# Nanobody variants against a NIPSNAP domain-containing protein

The starting design is a nanobody (VHH) modelled with its CDR2 against a helix of the target, a NIPSNAP domain-containing protein from Alphaproteobacteria, and its CDR3 reaching across to nearby strands. All structures and effects on binding here are computed predictions, not laboratory measurements.

Target sequence: MIIDHRTYTVRHGHMKQYLEQFERVALPIQLRHLGKFIGSFVSDIGPQNQVVHIWAYDDITDRETRRANMAADPEWQAFLTLNAGSFVAQENKILKPTTFTKL

Starting design: DVQLVESGGGLVQPGGSLRLSCAASGFTFSDYIMGWFRQAPGKEREFIGAIYVFSGRTFYAVSVKGRFTISRDNSKNTLYLQMNSLRPEDTAVYYCAAGRDEEALLEGLGYWGQGTLVTVSS

The two are predicted to dock like this:
């Protein structure tokens, strides 16, 4: 099992619209294609205008396959057009759960 | 420092072929999805194609499918674009790009080269 920990910096003033569109449009598409949704979190204190999305996969090949299948989906391509300009930065970490993590 | 350096651009006649290279440094090349973009004068930047990290899957824009082939050599940290059956409308500056995944690549949030000019002209 691996964890894809994704941090997006959303353009200032766009977070509310982004989160509404993500929940309504993006998340249903991602749930069809990606692995296990762990959660999504916004910055409260610290660096501002950030959202963290966390997904679990069997391994790195499972992640690549599932993301490739999503990228081929016309509905996802339409969301990327809708979301264009919302992000000013993105970073991710691929993590392994510790032995004491229950997911 | 991250660098992507394109090479192999030049003048070629219609129907000809050209091979572009992109030398990468400053990051773990084998962990990145690599892709090619182009920008013709007065036009927006256009996605050409990309190659995935682990599966070696490729995908291409409709405008170049069947004529262009993307490959990578992880031992040389180099991305390639083989362009065949070139047309005047393929004239553009060609850019190498790297992303942590396909989303980062397609949204322009990764690393970019400086470009190499390809001119297809009689």
């Amino acid at each position: 099992m691996i964890i894809d920990h994704r941090t997006y910096t959303v353009r200032h003033g766009h977070m509310k619209q982004y989160l509404e569109q993500f929940e309504r449009v993006a998340l249903p598409i991602q749930l069809r294609h990606l692995g296990k949704f762990i959660g999504s979190f916004v910055s409260d204190i610290g660096p501002q205008n950030q959202v963290v999305h966390i997904w679990a996969y069997d391994d790195i090949t499972d992640r690549e396959t599932r993301r490739a299948n999503m990228a081929a989906d016309p509905e996802w391509q339409a969301f990327l057009t809708l979301n264009a300009g919302s992000f000013v930065a993105q970073e991710n970490k691929i993590l392994k759960p510790t032995t004491f993590t229950k997911l | 420092d991250v660098q992507l350096v394109e090479s192999g651009g030049g003048l070629v006649q219609p129907g000809g072929s050209l091979r572009l290279s992109c030398a990468a440094s400053g990051f773990t090349f084998s962990d990145y999805i690599m892709g090619w973009f182009r920008q013709a004068p007065g036009k927006e930047r256009e996605f050409i194609g990309a190659i995935y990290v682990f599966s070696g899957r490729t995908f291409y824009a409709v405008s170049v499918k069947g004529r262009f082939t993307i490959s990578r050599d992880n031992s040389k940290n180099t991305l390639y674009l083989q362009m065949n059956s070139l047309r005047p409308e393929d004239t553009a500056v060609y850019y190498c790009a790297a992303g942590r995944d396909e989303e980062a690549l397609l949204e322009g949030l990764g690393y970019w080269g400086q470009g190499t000019l390809v001119t297809v002209s009689s």

Numbering runs sequentially along each chain and follows no antibody scheme. In the binder's CDR2, Tyr52, Val53, Phe54 and Ser55 gather around target Glu64. In CDR3, Asp101, Glu102 and Glu103 form salt bridges with a basic patch made of target Arg6, Arg63 and Arg67, while binder Leu109 lies along target residues Phe87 to Gln90.

## Glu107Leu

Glu107Leu, in CDR3, is predicted to improve binding over the starting design and becomes the running best. The glutamate only grazes target Leu80, Asn83 and Phe87, whereas leucine settles against Leu80, Ala84 and Phe87. This largely nonpolar patch probably suits a hydrocarbon side chain better than a carboxylate, which is costly to remove from water.

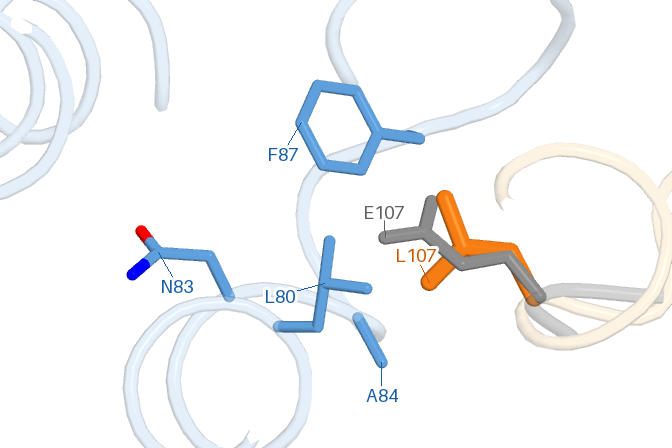
Glu107Leu, with the old side chain in gray, the new one in orange, and target Leu80, Asn83, Ala84 and Phe87 in blue. The close-ups each come from a single predicted structure, whose polar contacts are dashed; the discussion ignores those that don't recur across predictions.

## Glu102Asp

Glu102Asp, also in CDR3, ranks better and is carried forward. Both acids rest against target Arg67 and form a salt bridge with it, and elsewhere binder Arg57 gains contact with target Thr65. Aspartate is shorter by a methylene group and may hold the same charge pair with less loss of flexibility.

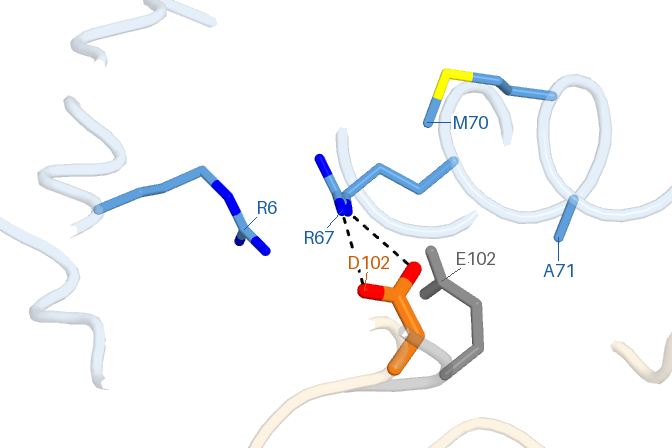
Glu102Asp beside target Arg6, Arg67, Met70 and Ala71.

## Arg57Ala

The CDR2 edit Arg57Ala is predicted to be neutral, so the running best stands. Arginine lies against Thr65 and Ala68 on the target helix, while alanine hardly reaches Glu64 and Ala68. The long side chain apparently adds little net benefit despite its contacts.

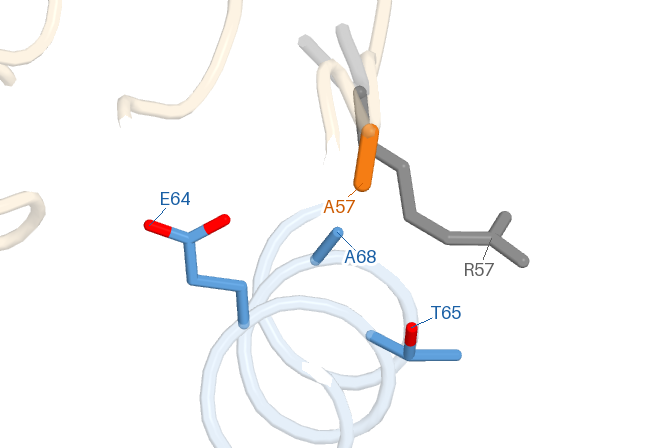
Arg57Ala near target Glu64, Thr65 and Ala68.

## Asp102Ile

Asp102Ile, in CDR3, is strongly disfavored by the calculation and is dropped. Aspartate pairs with target Arg67, but with isoleucine the binder cannot be placed reliably, so its new contacts are unknown. Losing a negative charge beside the target's arginines is a likely cause.

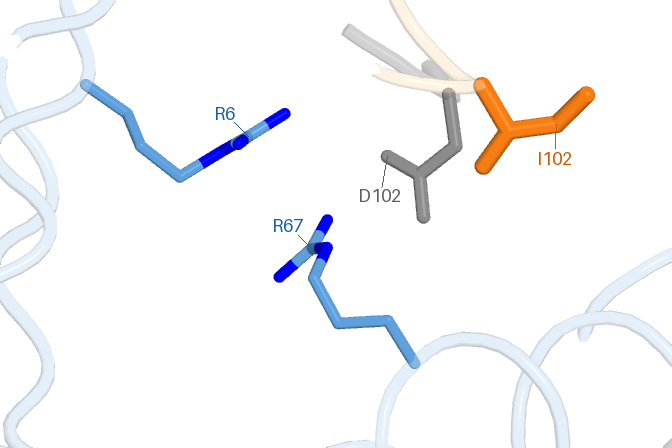
Asp102Ile with target Arg6 and Arg67.

## Phe54Ile and Leu107Glu

Combining Phe54Ile in CDR2 with Leu107Glu in CDR3 ranks far worse, and neither edit is kept. Phe54 sits against target Ile60 and Glu64 and hydrogen-bonds to the latter through its backbone; isoleucine retains only a glancing contact with Glu64. At binder position 107, glutamate still meets target Phe87 but loses Ala84. A new hydrogen bond from binder Asp101 to target Gln90 does not compensate. Undoing Glu107Leu plausibly explains part of the decline, but the share of each edit is unresolved.

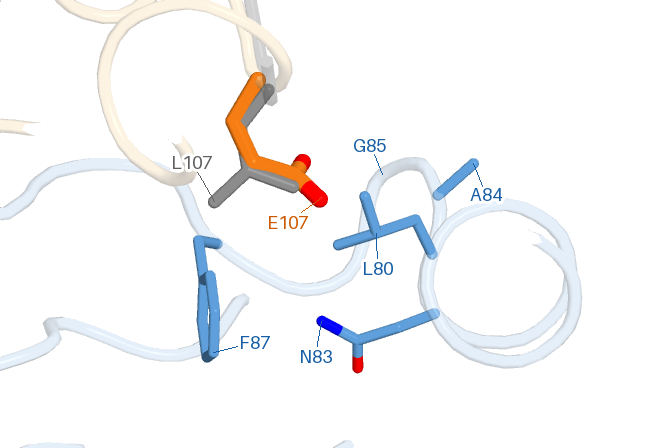
Leu107Glu beside target Leu80, Asn83, Ala84 and Phe87.

## Tyr52Leu and Asp101Arg

The variant with Tyr52Leu in CDR2 and Asp101Arg in CDR3 is predicted to bind much more weakly and is set aside. In the running best, Tyr52 covers target Glu64, Arg67 and Ala68. Binder Asp101 forms salt bridges with target Arg6 and Arg63, although it also lies near the like-charged Asp4. The variant has no dependable pose. Placing arginine beside arginines could be repulsive, but this comparison cannot separate that from losing the tyrosine.

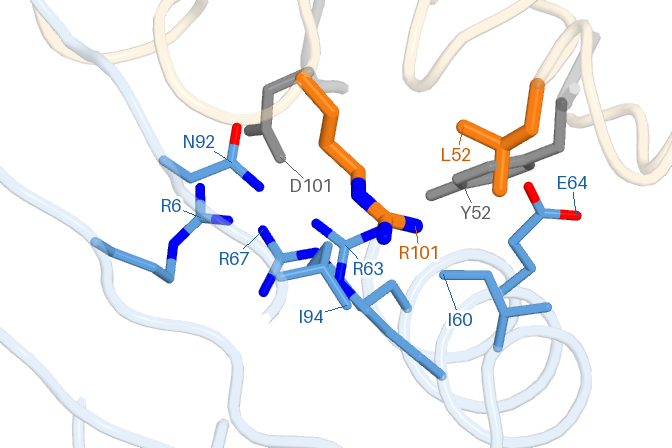
Tyr52Leu and Asp101Arg laid onto the earlier design's pose, with target residues including Arg6, Arg63, Glu64 and Arg67.

## Val53Gly

Val53Gly, in CDR2, ranks about level with the running best and is not adopted. Valine's backbone hydrogen bond to target Glu64 fades to a marginal contact. Binder Glu103 gains packing against target Trp76, while binder Arg57 leaves target Thr65. The valine side chain seems dispensable in this setting.

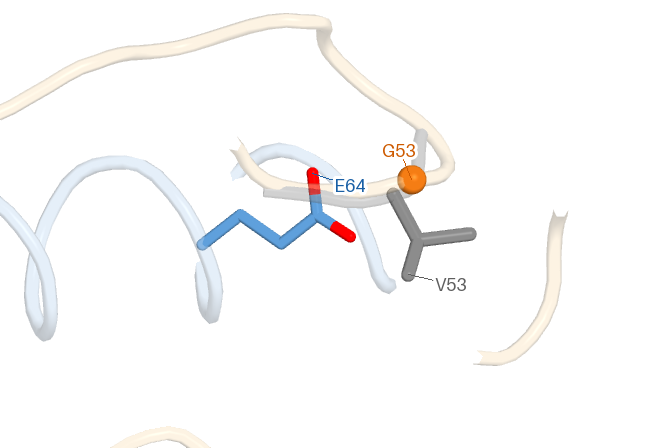
Val53Gly next to target Glu64.

## Tyr52Leu

On its own, Tyr52Leu is predicted to impair binding, so tyrosine stays. Leucine still touches target Glu64 and Ala68, but it loses the contact with Arg67 and the hydrogen bond to the Ala68 backbone. Binder Arg57 and Leu107 also part from target Thr65 and Ala84, respectively. A broad ring with a polar tip appears to fit this helix face better than a shorter aliphatic group.

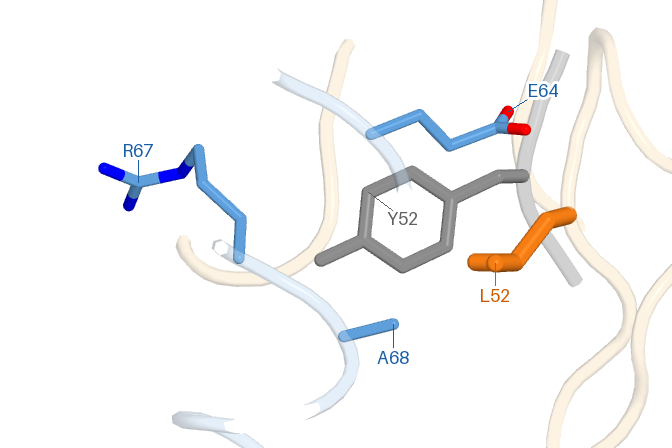
Tyr52Leu with target Glu64, Arg67 and Ala68.

## Gly56Pro

The calculation is indifferent to Gly56Pro in CDR2, and the running best is unchanged. Glycine only brushes target Glu64, and proline makes no consistent contact with the target. The loop seems to tolerate a more constrained backbone here without gaining from it.

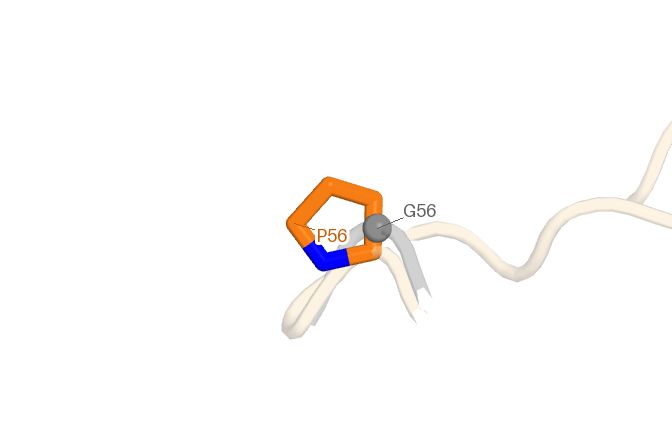
Gly56Pro, with no target residue close enough to be drawn.

## Tyr52Leu, Val53Thr and Asp102Glu

Together, Tyr52Leu, Val53Thr and Asp102Glu rank worse and are not retained. In CDR2, Leu52 touches only target Glu64, while Thr53 preserves the backbone hydrogen bond to that residue. In CDR3, Glu102 keeps the salt bridge to target Arg67 and also reaches Ala71. The result agrees with the earlier preferences for Tyr52 and Asp102 and says little about threonine.

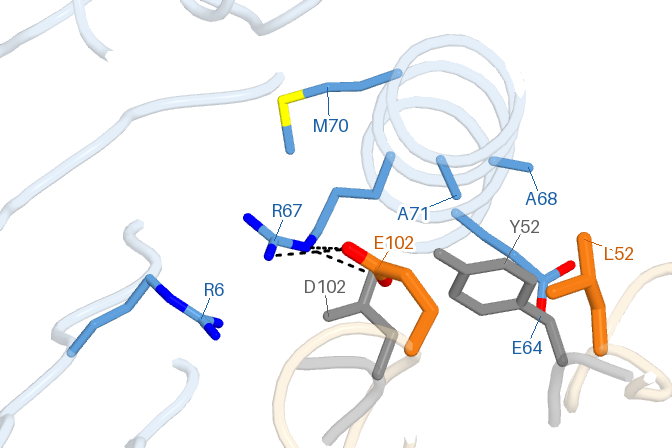
Asp102Glu and Tyr52Leu among target residues including Glu64, Arg67, Ala68 and Ala71.

## Arg57Ala and Ala104Leu

Pairing Arg57Ala in CDR2 with Ala104Leu in CDR3 is predicted to be beneficial, and both edits enter the running best. Binder position 57 trades target Thr65 and Ala68 for Glu64, while position 104 only skims target Gln90 with either side chain.

Elsewhere, binder Tyr52 gains a hydrogen bond to the target Arg67 backbone, binder Asp101 gains one to target Gln90, and binder Ser55 meets target Thr61. Packing is lost between binder Asp102 and target Arg67, and between binder Leu107 and target Ala84 and Phe87. Since Arg57Ala alone is neutral in the calculation, Leu104 or the combination probably matters, though the leucine's own contacts do not explain how.

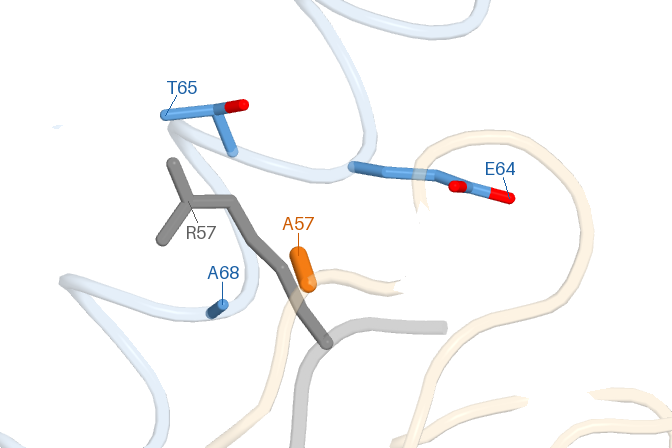
Arg57Ala alongside target Glu64, Thr65 and Ala68.

## Leu106Asn

Leu106Asn, in CDR3, is predicted to be highly deleterious and is discarded. Leucine rests on the target's helical residues Ala71 and Leu80. With asparagine the pose shifts, and the new residue hydrogen-bonds to target Gln90 instead. Binder Asp102 picks up target Arg6 and Gln90, but binder Tyr52 loses its hydrogen bonds to the helix backbone. Leu106 may be a hydrophobic anchor that sets the binder's orientation, a role the new polar contacts do not fill.

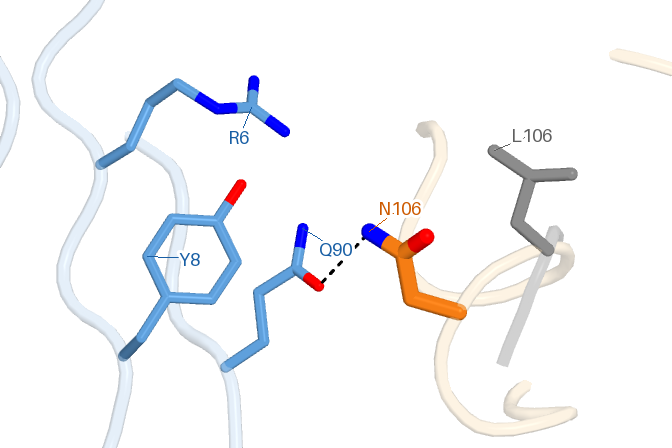
Leu106Asn, with the old binder laid onto the new pose, near target Arg6, Tyr8 and Gln90.

## Tyr52Glu and Asp101Tyr

With Tyr52Glu in CDR2 and Asp101Tyr in CDR3, the variant ranks far worse and is not kept. The edits remove the ring that lies on the target helix and the acid that engages target Arg6, Gln90 and Asn92. No trustworthy pose emerges. Glutamate near target Glu64 may be repelled, and tyrosine cannot replace a salt bridge, but neither effect is isolated.

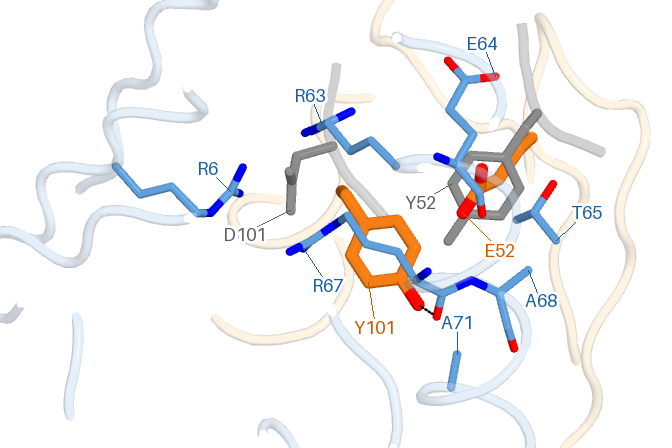
Asp101Tyr and Tyr52Glu with target residues including Arg6, Arg63, Glu64 and Arg67.

## Phe54Glu, Glu103Thr and Leu104His

The calculation strongly disfavors Phe54Glu, Glu103Thr and Leu104His in combination, leaving the running best in place. In CDR2, Glu54 keeps the contacts of phenylalanine, and in CDR3, His104 adds packing and a backbone hydrogen bond with target Gln90.

Binder Glu103 forms salt bridges with target Arg6 and Arg67, hydrogen-bonds to Tyr8, and nestles among Tyr8, Trp76 and Leu80. The short, neutral threonine only touches Tyr8 and hydrogen-bonds to Arg67. Binder Tyr52 also loses its hydrogen bonds to the helix. The broken Glu103 network is a plausible cause, although the other edits may contribute.

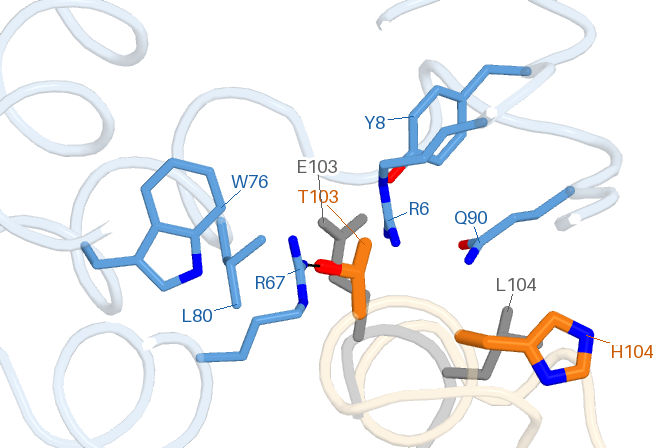
Glu103Thr and Leu104His with target Arg6, Tyr8, Arg67, Trp76, Leu80 and Gln90.

## Asp102Glu

Asp102Glu alone is predicted to impair binding greatly, so aspartate remains. Glutamate preserves the salt bridge to target Arg67 and adds packing against it. However, binder Tyr52 loses its hydrogen bonds to the backbone of target Arg67 and Ala68, and binder Asp101 loses its bond to target Gln90. The longer acid may push neighboring contacts out of alignment, consistent with the earlier preference for aspartate.

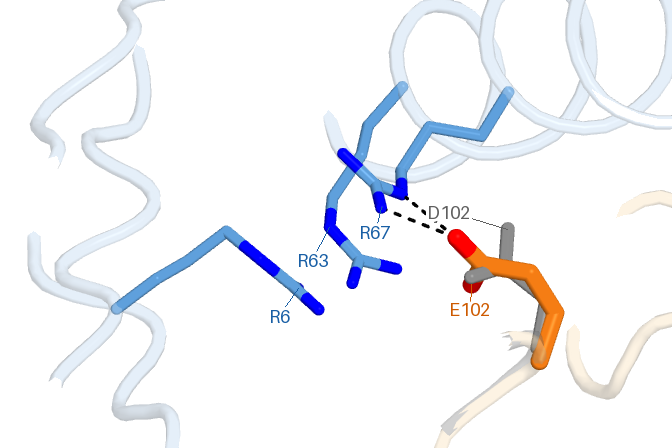
Asp102Glu beside target Arg6, Arg63 and Arg67.

## Val53Gly, Phe54Lys and Ser55Gly

The CDR2 variant carrying Val53Gly, Phe54Lys and Ser55Gly is predicted to bind more tightly and becomes the running best. Gly53 makes only faint contact with target Glu64. Lys54 keeps the packing against target Ile60 and the backbone hydrogen bond to Glu64. Gly55 also keeps its backbone bond to Glu64, but gives up serine's side-chain bond and its packing against target Thr61 and Glu64.

Binder Gly56 and Ala57 now form backbone hydrogen bonds to Glu64, while binder Tyr52 loses its bonds to the helix backbone. The glycines may let the loop curl around the carboxylate, and lysine may add a favorable charge nearby, but no single edit can be credited.

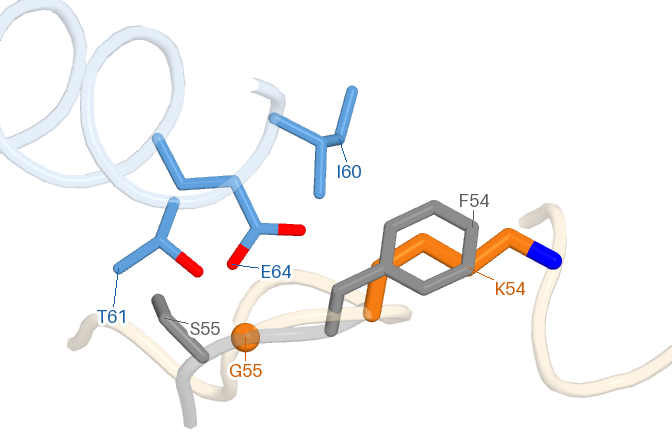
Ser55Gly and Phe54Lys near target Ile60, Thr61 and Glu64.

## The final design and what the target favors

The overall best design carries Val53Gly, Phe54Lys, Ser55Gly, Arg57Ala, Glu102Asp, Ala104Leu and Glu107Leu. It ranks far better than the start, and its interface is predicted with confidence.

Final design: DVQLVESGGGLVQPGGSLRLSCAASGFTFSDYIMGWFRQAPGKEREFIGAIYGKGGATFYAVSVKGRFTISRDNSKNTLYLQMNSLRPEDTAVYYCAAGRDDELLLLGLGYWGQGTLVTVSS

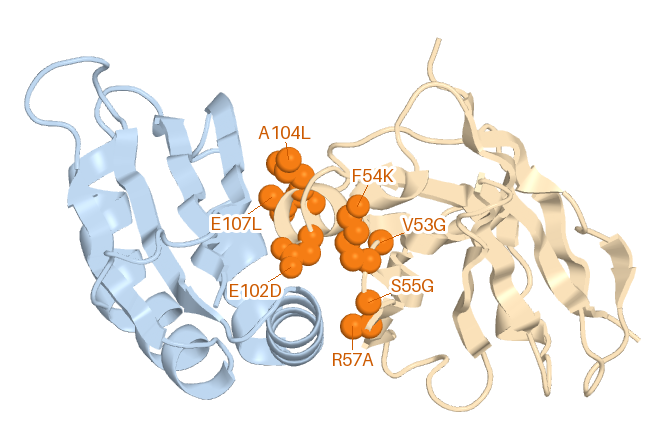
The whole final complex, with the target in pale blue, the binder in pale orange, and side chains that differ from the start as orange spheres.

The predictions favor an acidic CDR3 facing target Arg6 and Arg67: aspartate at binder position 101, the shorter of the two acids at 102, and a glutamate at 103 that also reaches target Tyr8. The evidence is most direct for position 102, since 101 and 103 change only alongside other edits. Next to these charges, the predictions favor nonpolar leucines at binder positions 106 and 107, against target Leu80.

In CDR2, they favor tyrosine at 52 lying on the target helix, followed by a glycine-rich loop whose backbone hydrogen-bonds to target Glu64. Small side chains suffice at binder positions 53 and 57. The changes to avoid, by these calculations, are removing or reversing the charges at 101 to 103, lengthening Asp102, making 106 or 107 polar, and exchanging the Tyr52 ring for a smaller side chain.